# Reading a nanobody interface with a DUF7352 protein, mutation by mutation

The starting design is a nanobody that meets its target, a DUF7352 domain-containing protein from Alcanivoracaceae, at two main patches. Its long CDR3 loop lies against a positively charged strand, while CDR1, CDR2 and part of the framework gather around a hydrophobic loop.

Target sequence: MKTIHKHRLQTGSEVQKLKLSAEGVVREVTYSQQERLLYVWVEVPAGSLLESNQVERSFRVFMTGDGIPDHAVFAGTAIDMMRPEAYHIFELTE

Starting nanobody: QVQLVESGGGLVQAGGSLRLSCAASGSTSSFAYIGWYRQAPGKQRELVAAIEANGVPVYADSVKGRFTISRGNAKNTVYLQMNSLSVEDTAVYYCAAEDPFGGSADSGHNSNDYWGQGTQVTVSS

This is the structural model for those sequences.
């Protein structure tokens, strides 16, 4: 059985670390206008809430036209419609 | 607005039992998960037990076999039965829930959208 968990990232360009399942697959990213942050929606096995079942995975947010390391893996794009900004989320695997 | 209210905490001797209750008010039938965290003095808050919308319970290794999470007949109530308590279980216990949609302004890193005020559990030797 699997489920979806919601995680949060800030819109800044620094490396951000999330504790989530090693088997977790990012399925969608969205922008929260109210909180001015990003949600990352991750498909995970049921029971992945325990920290003992989680690993640290690293992400960065890039703007359109930014240089992105070749090893980074695309996770998704979220739009702030109010300031028209596009946020491109990549996972850093190395 | 969702509010979570804990009850059932108190003082108990080691080896004893307590039952915590969490009542949720407002639009409560759609939590992605709801459960219990605890924080002992000088320690980080940790997940104790949770139940997901799919009905799957999750337990921290330190409480497996001693604690049981359950939902009440009304879907807005969650119970934590705590048996075989030890002094290491002394903590403030918080009910917490995750909204399946957007979060509240009180979101932290990997934290739940809604938190109760906490209830003290003290286990004496």
């Amino acid at each position: 059985m699997k489920t979806i968990h919601k995680h949060r990232l800030q819109t800044g360009s620094e490396v951000q670390k999330l504790k989530l399942s090693a088997e977790g697959v990012v399925r969608e990213v969205t922008y929260s206008q109210q909180e001015r942050l990003l949600y990352v929606w991750v498909e995970v096995p049921a029971g992945s809430l325990l920290e003992s079942n989680q690993v640290e995975r690293s992400f960065r947010v890039f703007m359109t036209g930014d240089g992105i390391p070749d090893h980074a893996v695309f996770a998704g794009t979220a739009i702030d419609m109010m300031r028209p900004e596009a946020y491109h989320i990549f996972e850093l695997t190395e | 607005q969702v509010q979570l209210v804990e009850s059932g905490g108190g003082l108990v001797q080691a080896g004893g039992s307590l039952r915590l209750s969490c009542a949720a008010s407002g639009s409560t039938s759609s939590f992605a998960y709801i459960g219990w965290y605890r924080q002992a003095p000088g320690k980080q808050r940790e997940l104790v037990a949770a139940i997901e919308a799919n009905g799957v319970p999750v337990y921290a290794d330190s409480v497996k076999g001693r604690f049981t999470i359950s939902r009440g007949n009304a879907k807005n109530t969650v119970y934590l039965q705590m048996n075989s308590l030890s002094v290491e279980d002394t903590a403030v216990y918080y009910c917490a829930a995750e909204d399946p949609f957007g979060g509240s302004a009180d979101s932290g890193h990997n934290s739940n959208d809604y938190w109760g005020q906490g209830t003290q559990v003290t286990v004496s030797s």

Residues are numbered sequentially along each chain, not by an antibody scheme. At the charged patch, binder E98 and D113 form salt bridges with target K6 and R8, supported by backbone hydrogen bonds along CDR3. At the hydrophobic patch, binder Y33, L47, E52 and V58 together cover target L49 and L50.

All structures and changes in binding described here are computed predictions, not measurements. Each trial is compared with the parent sequence, meaning the best design so far.

## Trial 1: H109D and N112V

With these two CDR3 mutations, computed binding goes up sharply. Neither old residue has a stable target contact, and both new ones only graze target R8. Elsewhere, binder Y33 and E98 gain contacts with target H5, while E98 loses its salt bridge to R8. An aspartate may suit the positive surroundings, but the two effects cannot be separated. Both mutations enter the parent sequence.

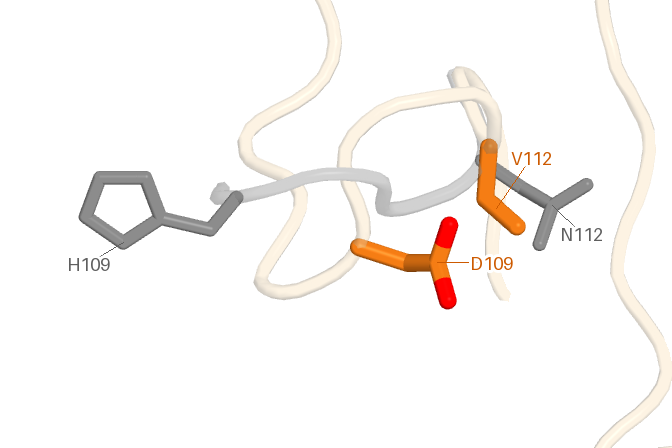
H109D and N112V with the old binder laid onto the new pose, old side chains gray and new ones orange; target residues, blue in close-ups, are too distant to appear here. In every panel, a dashed line is a polar contact in that particular model; the description keeps to bonds found in a majority of the models.

## Trial 2: P100W and D113E

This CDR3 pair ranks far lower. In the parent sequence, P100 brushes target W41 and D113 pairs with target K6 and R8. The variant cannot be placed reliably, so its contacts are unknown. Trading a rigid proline for bulk could disturb the loop, and a longer acid could misalign the salt bridges.

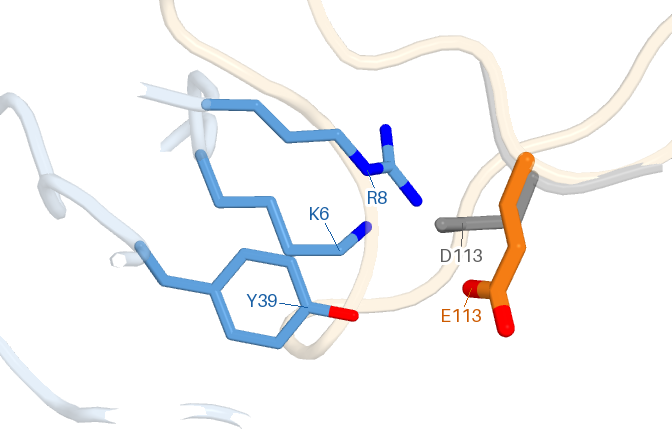
D113E, laid onto the earlier pose, with target K6, R8 and Y39.

## Trial 3: G103E

Glutamate at this CDR3 position is predicted to be very damaging. The glycine backbone hydrogen bonds to target Y39, whereas E103 only skims target Q34 and Y39, and the bond passes to binder G102. The loop may need glycine's flexibility here.

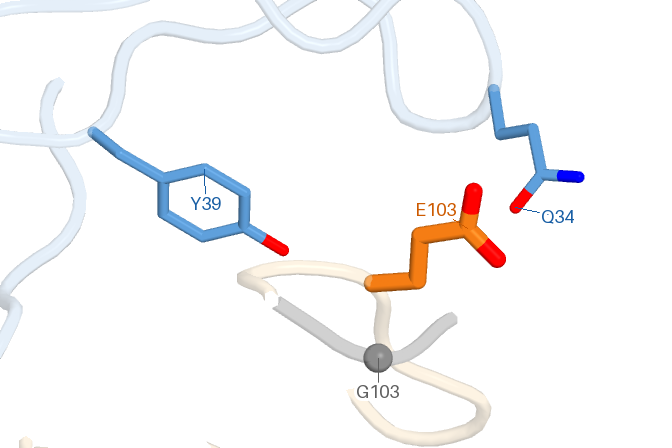
G103E beside target Q34 and Y39.

## Trial 4: P100F and G103F

Two phenylalanines in CDR3 send computed binding down steeply. F100 hardly reaches target K6 and W41. F103 rests against target Q34, but the bond to target Y39 again shifts to binder G102, and binder E52 loses its hydrogen bond to target H5. This fits a preference for glycine at 103, although P100F may share the blame.

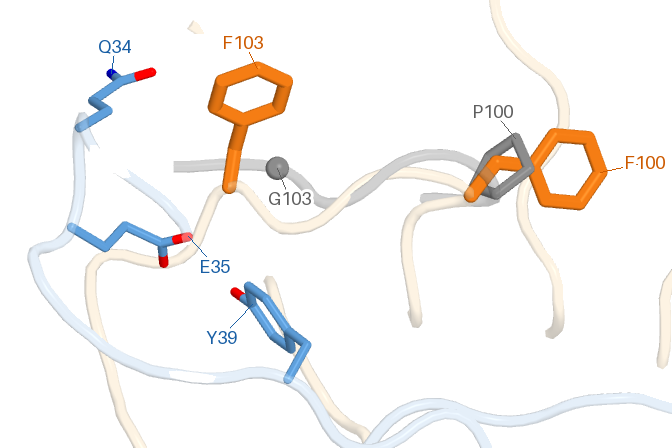
G103F and P100F with target Q34, E35 and Y39.

## Trial 5: E52Q and F101Y

The variant carrying both ranks far below the parent sequence. E52, in CDR2, hydrogen bonds to target H5 and the G47 backbone and lies against target A46 and L49. F101, in CDR3, lightly touches target K6 and W41. No dependable pose emerges after the change. Neutralizing the well-connected glutamate is a plausible cause, but the added hydroxyl could also matter.

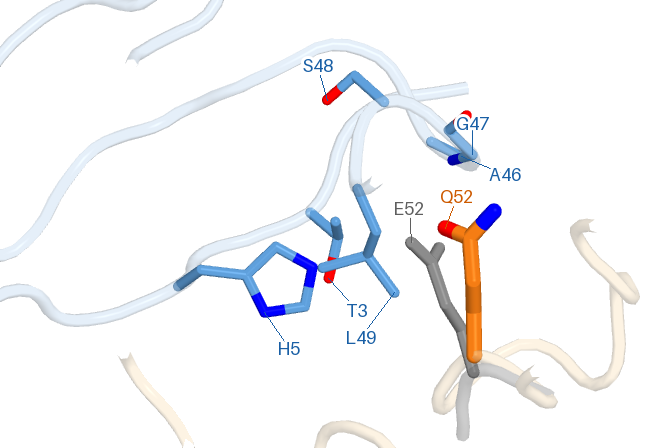
E52Q, laid onto the earlier pose, near target H5, A46, G47 and L49.

## Trial 6: V112T

Computed binding goes down a long way with this CDR3 swap. Valine only grazes target R8, while threonine hydrogen bonds to target H5 and Q54 in a different pose of the nanobody. The side chains are similar in shape, so the hydroxyl may be encouraging a poorer arrangement despite the new bonds.

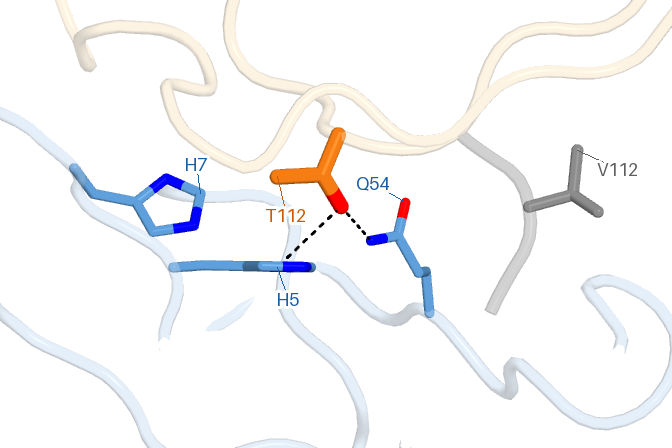
V112T with target H5, H7 and Q54, the old binder laid onto the new pose.

## Trial 7: A105G

Removing this CDR3 methyl group is predicted to be tolerated, with the ranking about level. Alanine and glycine both make only glancing contact with target R8 and E35, so there seems little to lose. The parent sequence keeps alanine.

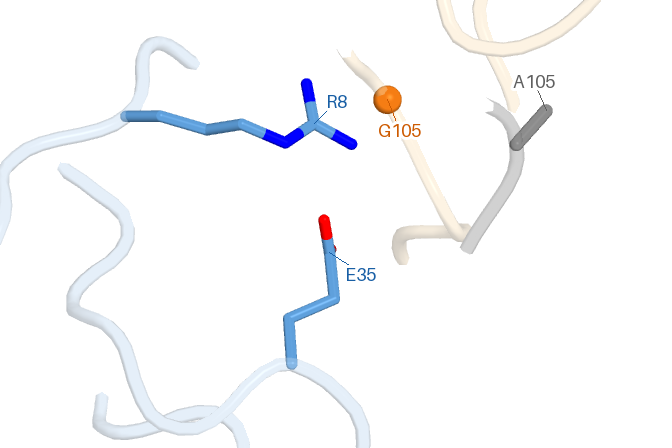
A105G with target R8 and E35, the old binder laid onto the new pose.

## Trial 8: G102F

Phenylalanine at this CDR3 position ranks higher. Where glycine scarcely reaches target K6 and Y39, the ring settles against target S32, Y39 and W41, probably covering aromatic surface that was going unused. Binder A105 also gains a backbone hydrogen bond to target E35, and binder S107 and D109 gain hydrogen bonds to target R8. G102F is carried forward.

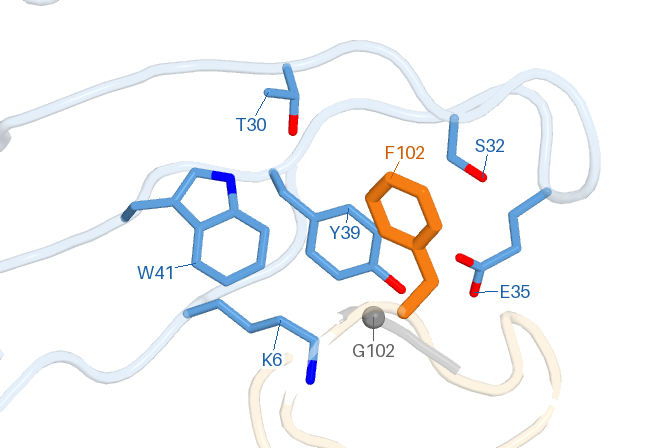
G102F among target K6, T30, S32, E35, Y39 and W41.

## Trial 9: Y59E

This CDR2 mutation is predicted to be damaging. Both residues merely brush target L50, so local contacts do not explain the result. Binder F102 loses its packing with target S32 and Y39, which suggests an indirect effect.

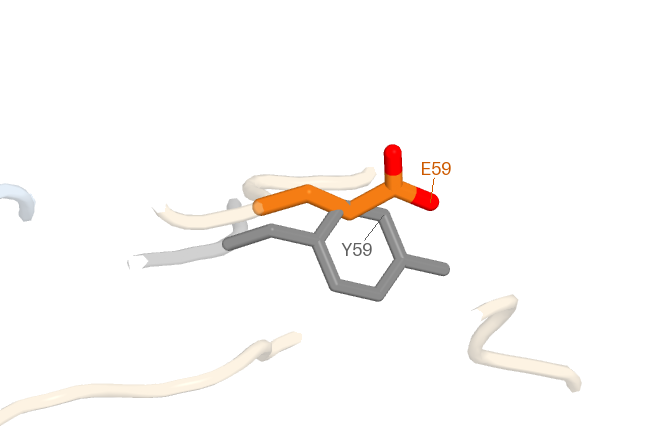
Y59E, with no target residue near enough to be drawn.

## Trial 10: A105E

With glutamate here in CDR3, the design ranks much lower. A105 now sits against target E35 and bonds to it through the backbone, but E105 keeps only faint contact with target R8 and E35. Binder E98 also lets go of target H5. Since glycine was tolerated earlier, the likely trouble is added bulk or repulsion between the two acids.

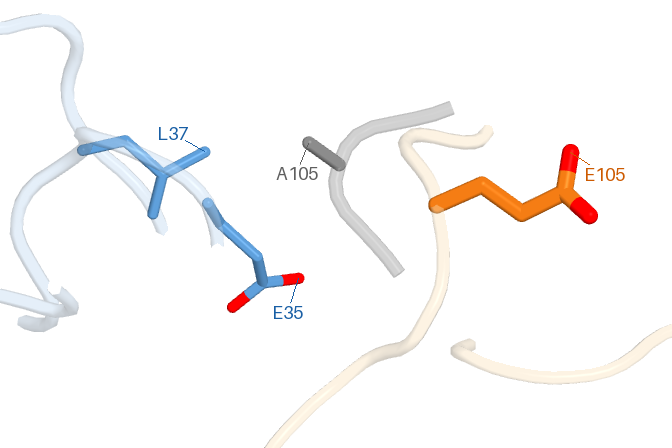
A105E beside target E35 and L37.

## Trial 11: D99W and S107D

Together, these CDR3 mutations are predicted to be severely damaging. In the parent sequence, the D99 backbone hydrogen bonds to target K6, and S107 bonds to target R8. The variant's pose is too uncertain to show what replaces those contacts or which mutation is responsible.

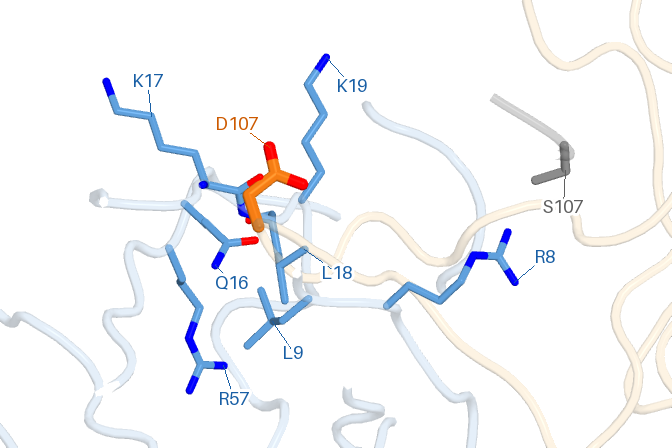
S107D, laid onto the earlier pose, with target residues including R8, K17 and L18.

## Trial 12: S107T

Computed binding goes down when this CDR3 serine becomes threonine. The hydrogen bond to target R8 survives, but binder E98 loses its salt bridge with target K6, and binder F102 loses packing with target S32 and Y39. The extra methyl may nudge the loop out of position.

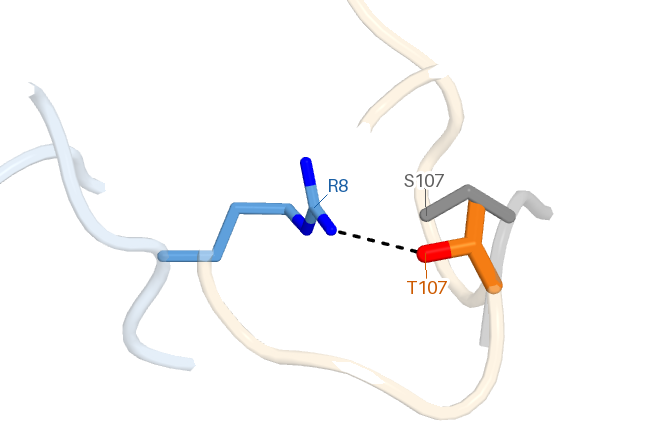
S107T next to target R8.

## Trial 13: D99T

Threonine at this CDR3 site ranks far lower. It keeps the backbone hydrogen bond to target K6, yet binder A105 loses its bond to target E35, and the bonding between binder N110 and target R8 rearranges. Aspartate may help by shaping the loop or by supplying negative charge near the basic strand.

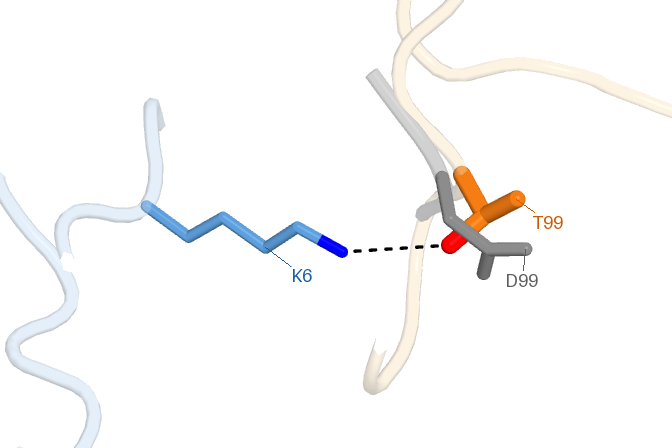
D99T next to target K6.

## Trial 14: Y33F and E98Q

This pairing of CDR1 and CDR3 mutations is predicted to be advantageous. F33 keeps tyrosine's packing with target L49 and adds target H5. Q98 gives up glutamate's contacts with H5 and its salt bridge to target K6, but retains the bond to the K6 backbone and now lies against that residue.

Elsewhere, binder L47 and S104 gain backbone hydrogen bonds to target E51 and R8, respectively. A less polar surface may suit the area around H5, though neither mutation is tested alone. Both join the parent sequence.

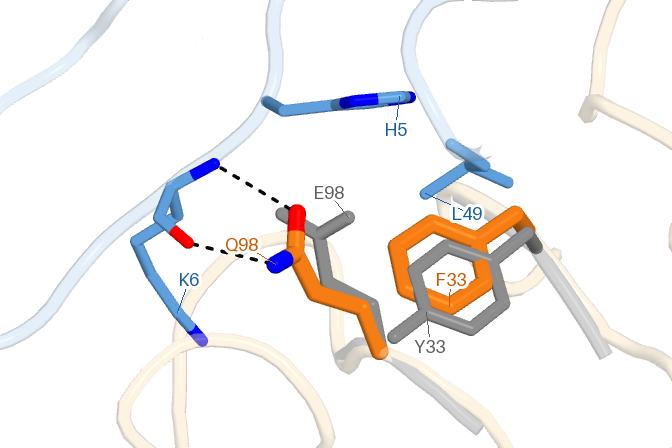
E98Q and Y33F with target H5, K6 and L49.

## Trial 15: Q98M and D99L

Making these CDR3 neighbors hydrophobic brings computed binding down. M98 contacts target H5 and K6 but lacks glutamine's hydrogen bond to the K6 backbone. L99 keeps its own backbone bond to K6, while binder F33 loses contact with H5. Either the missing amide or the missing charge could account for the drop.

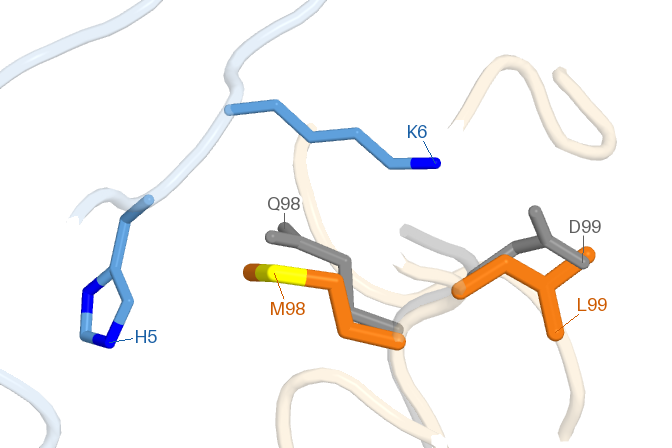
Q98M and D99L with target H5 and K6.

## Trial 16: S111L and D113E

These two CDR3 mutations leave the design ranked much lower. L111 leans on target H7, which serine only skims. E113 keeps the salt bridge to target K6 and adds a hydrogen bond to target Y39, but its bridge to target R8 becomes simple packing. Both variants containing D113E fare poorly, suggesting that the acid's length matters, although each carries a second mutation.

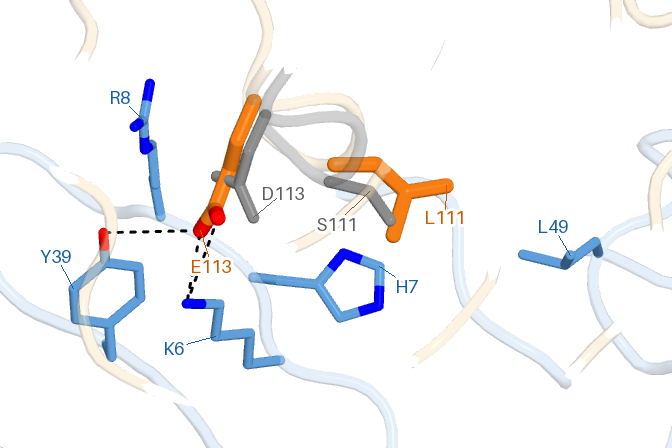
D113E and S111L with target K6, H7, R8, Y39 and L49.

## The design with Y33F, E98Q, G102F, H109D and N112V

The best design overall comes from trial 14. It ranks far higher than the start, and its interface is predicted with confidence.

Final nanobody: QVQLVESGGGLVQAGGSLRLSCAASGSTSSFAFIGWYRQAPGKQRELVAAIEANGVPVYADSVKGRFTISRGNAKNTVYLQMNSLSVEDTAVYYCAAQDPFFGSADSGDNSVDYWGQGTQVTVSS

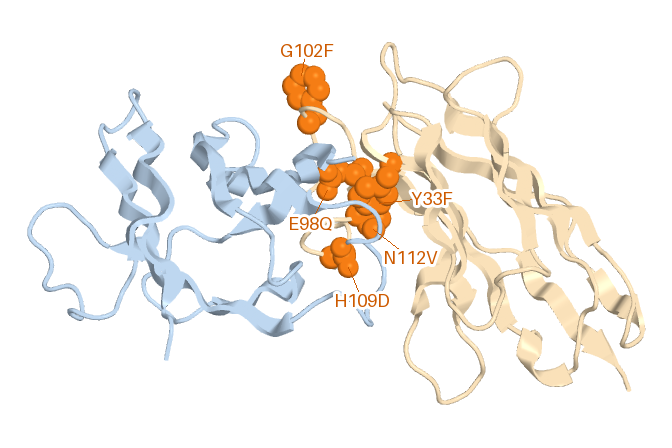
The whole final complex, with the target pale blue, the binder pale orange and side chains that differ from the start as orange spheres.

## What this target wants from a binder

Along the target's K6, H7 and R8, the predictions favor a CDR3 rich in hydrogen bonds, many made through its backbone. Binder D113 supplies a short acid that bridges both positive residues, while serine at 107 and asparagine at 110 add polar contacts. Aspartate is preferred at 99, and D109 with V112 is favored as a pair.

The predictions also favor aromatic packing: binder F102 near target Y39 and W41, and binder F33 against target H5 and L49, accompanied by a neutral amide at 98. Binder L47 and V58 provide hydrophobic cover for the target's leucine loop, and binder E52 hydrogen bonds to target H5.

On the binder, the changes to avoid are a large residue replacing G103, glutamate at 59 or 105, and threonine at 99, 107 or 112. Bulky replacements for P100 also look risky, though they are seen only in pairs. A new local contact often fails to raise computed binding when the rest of CDR3 rearranges around it.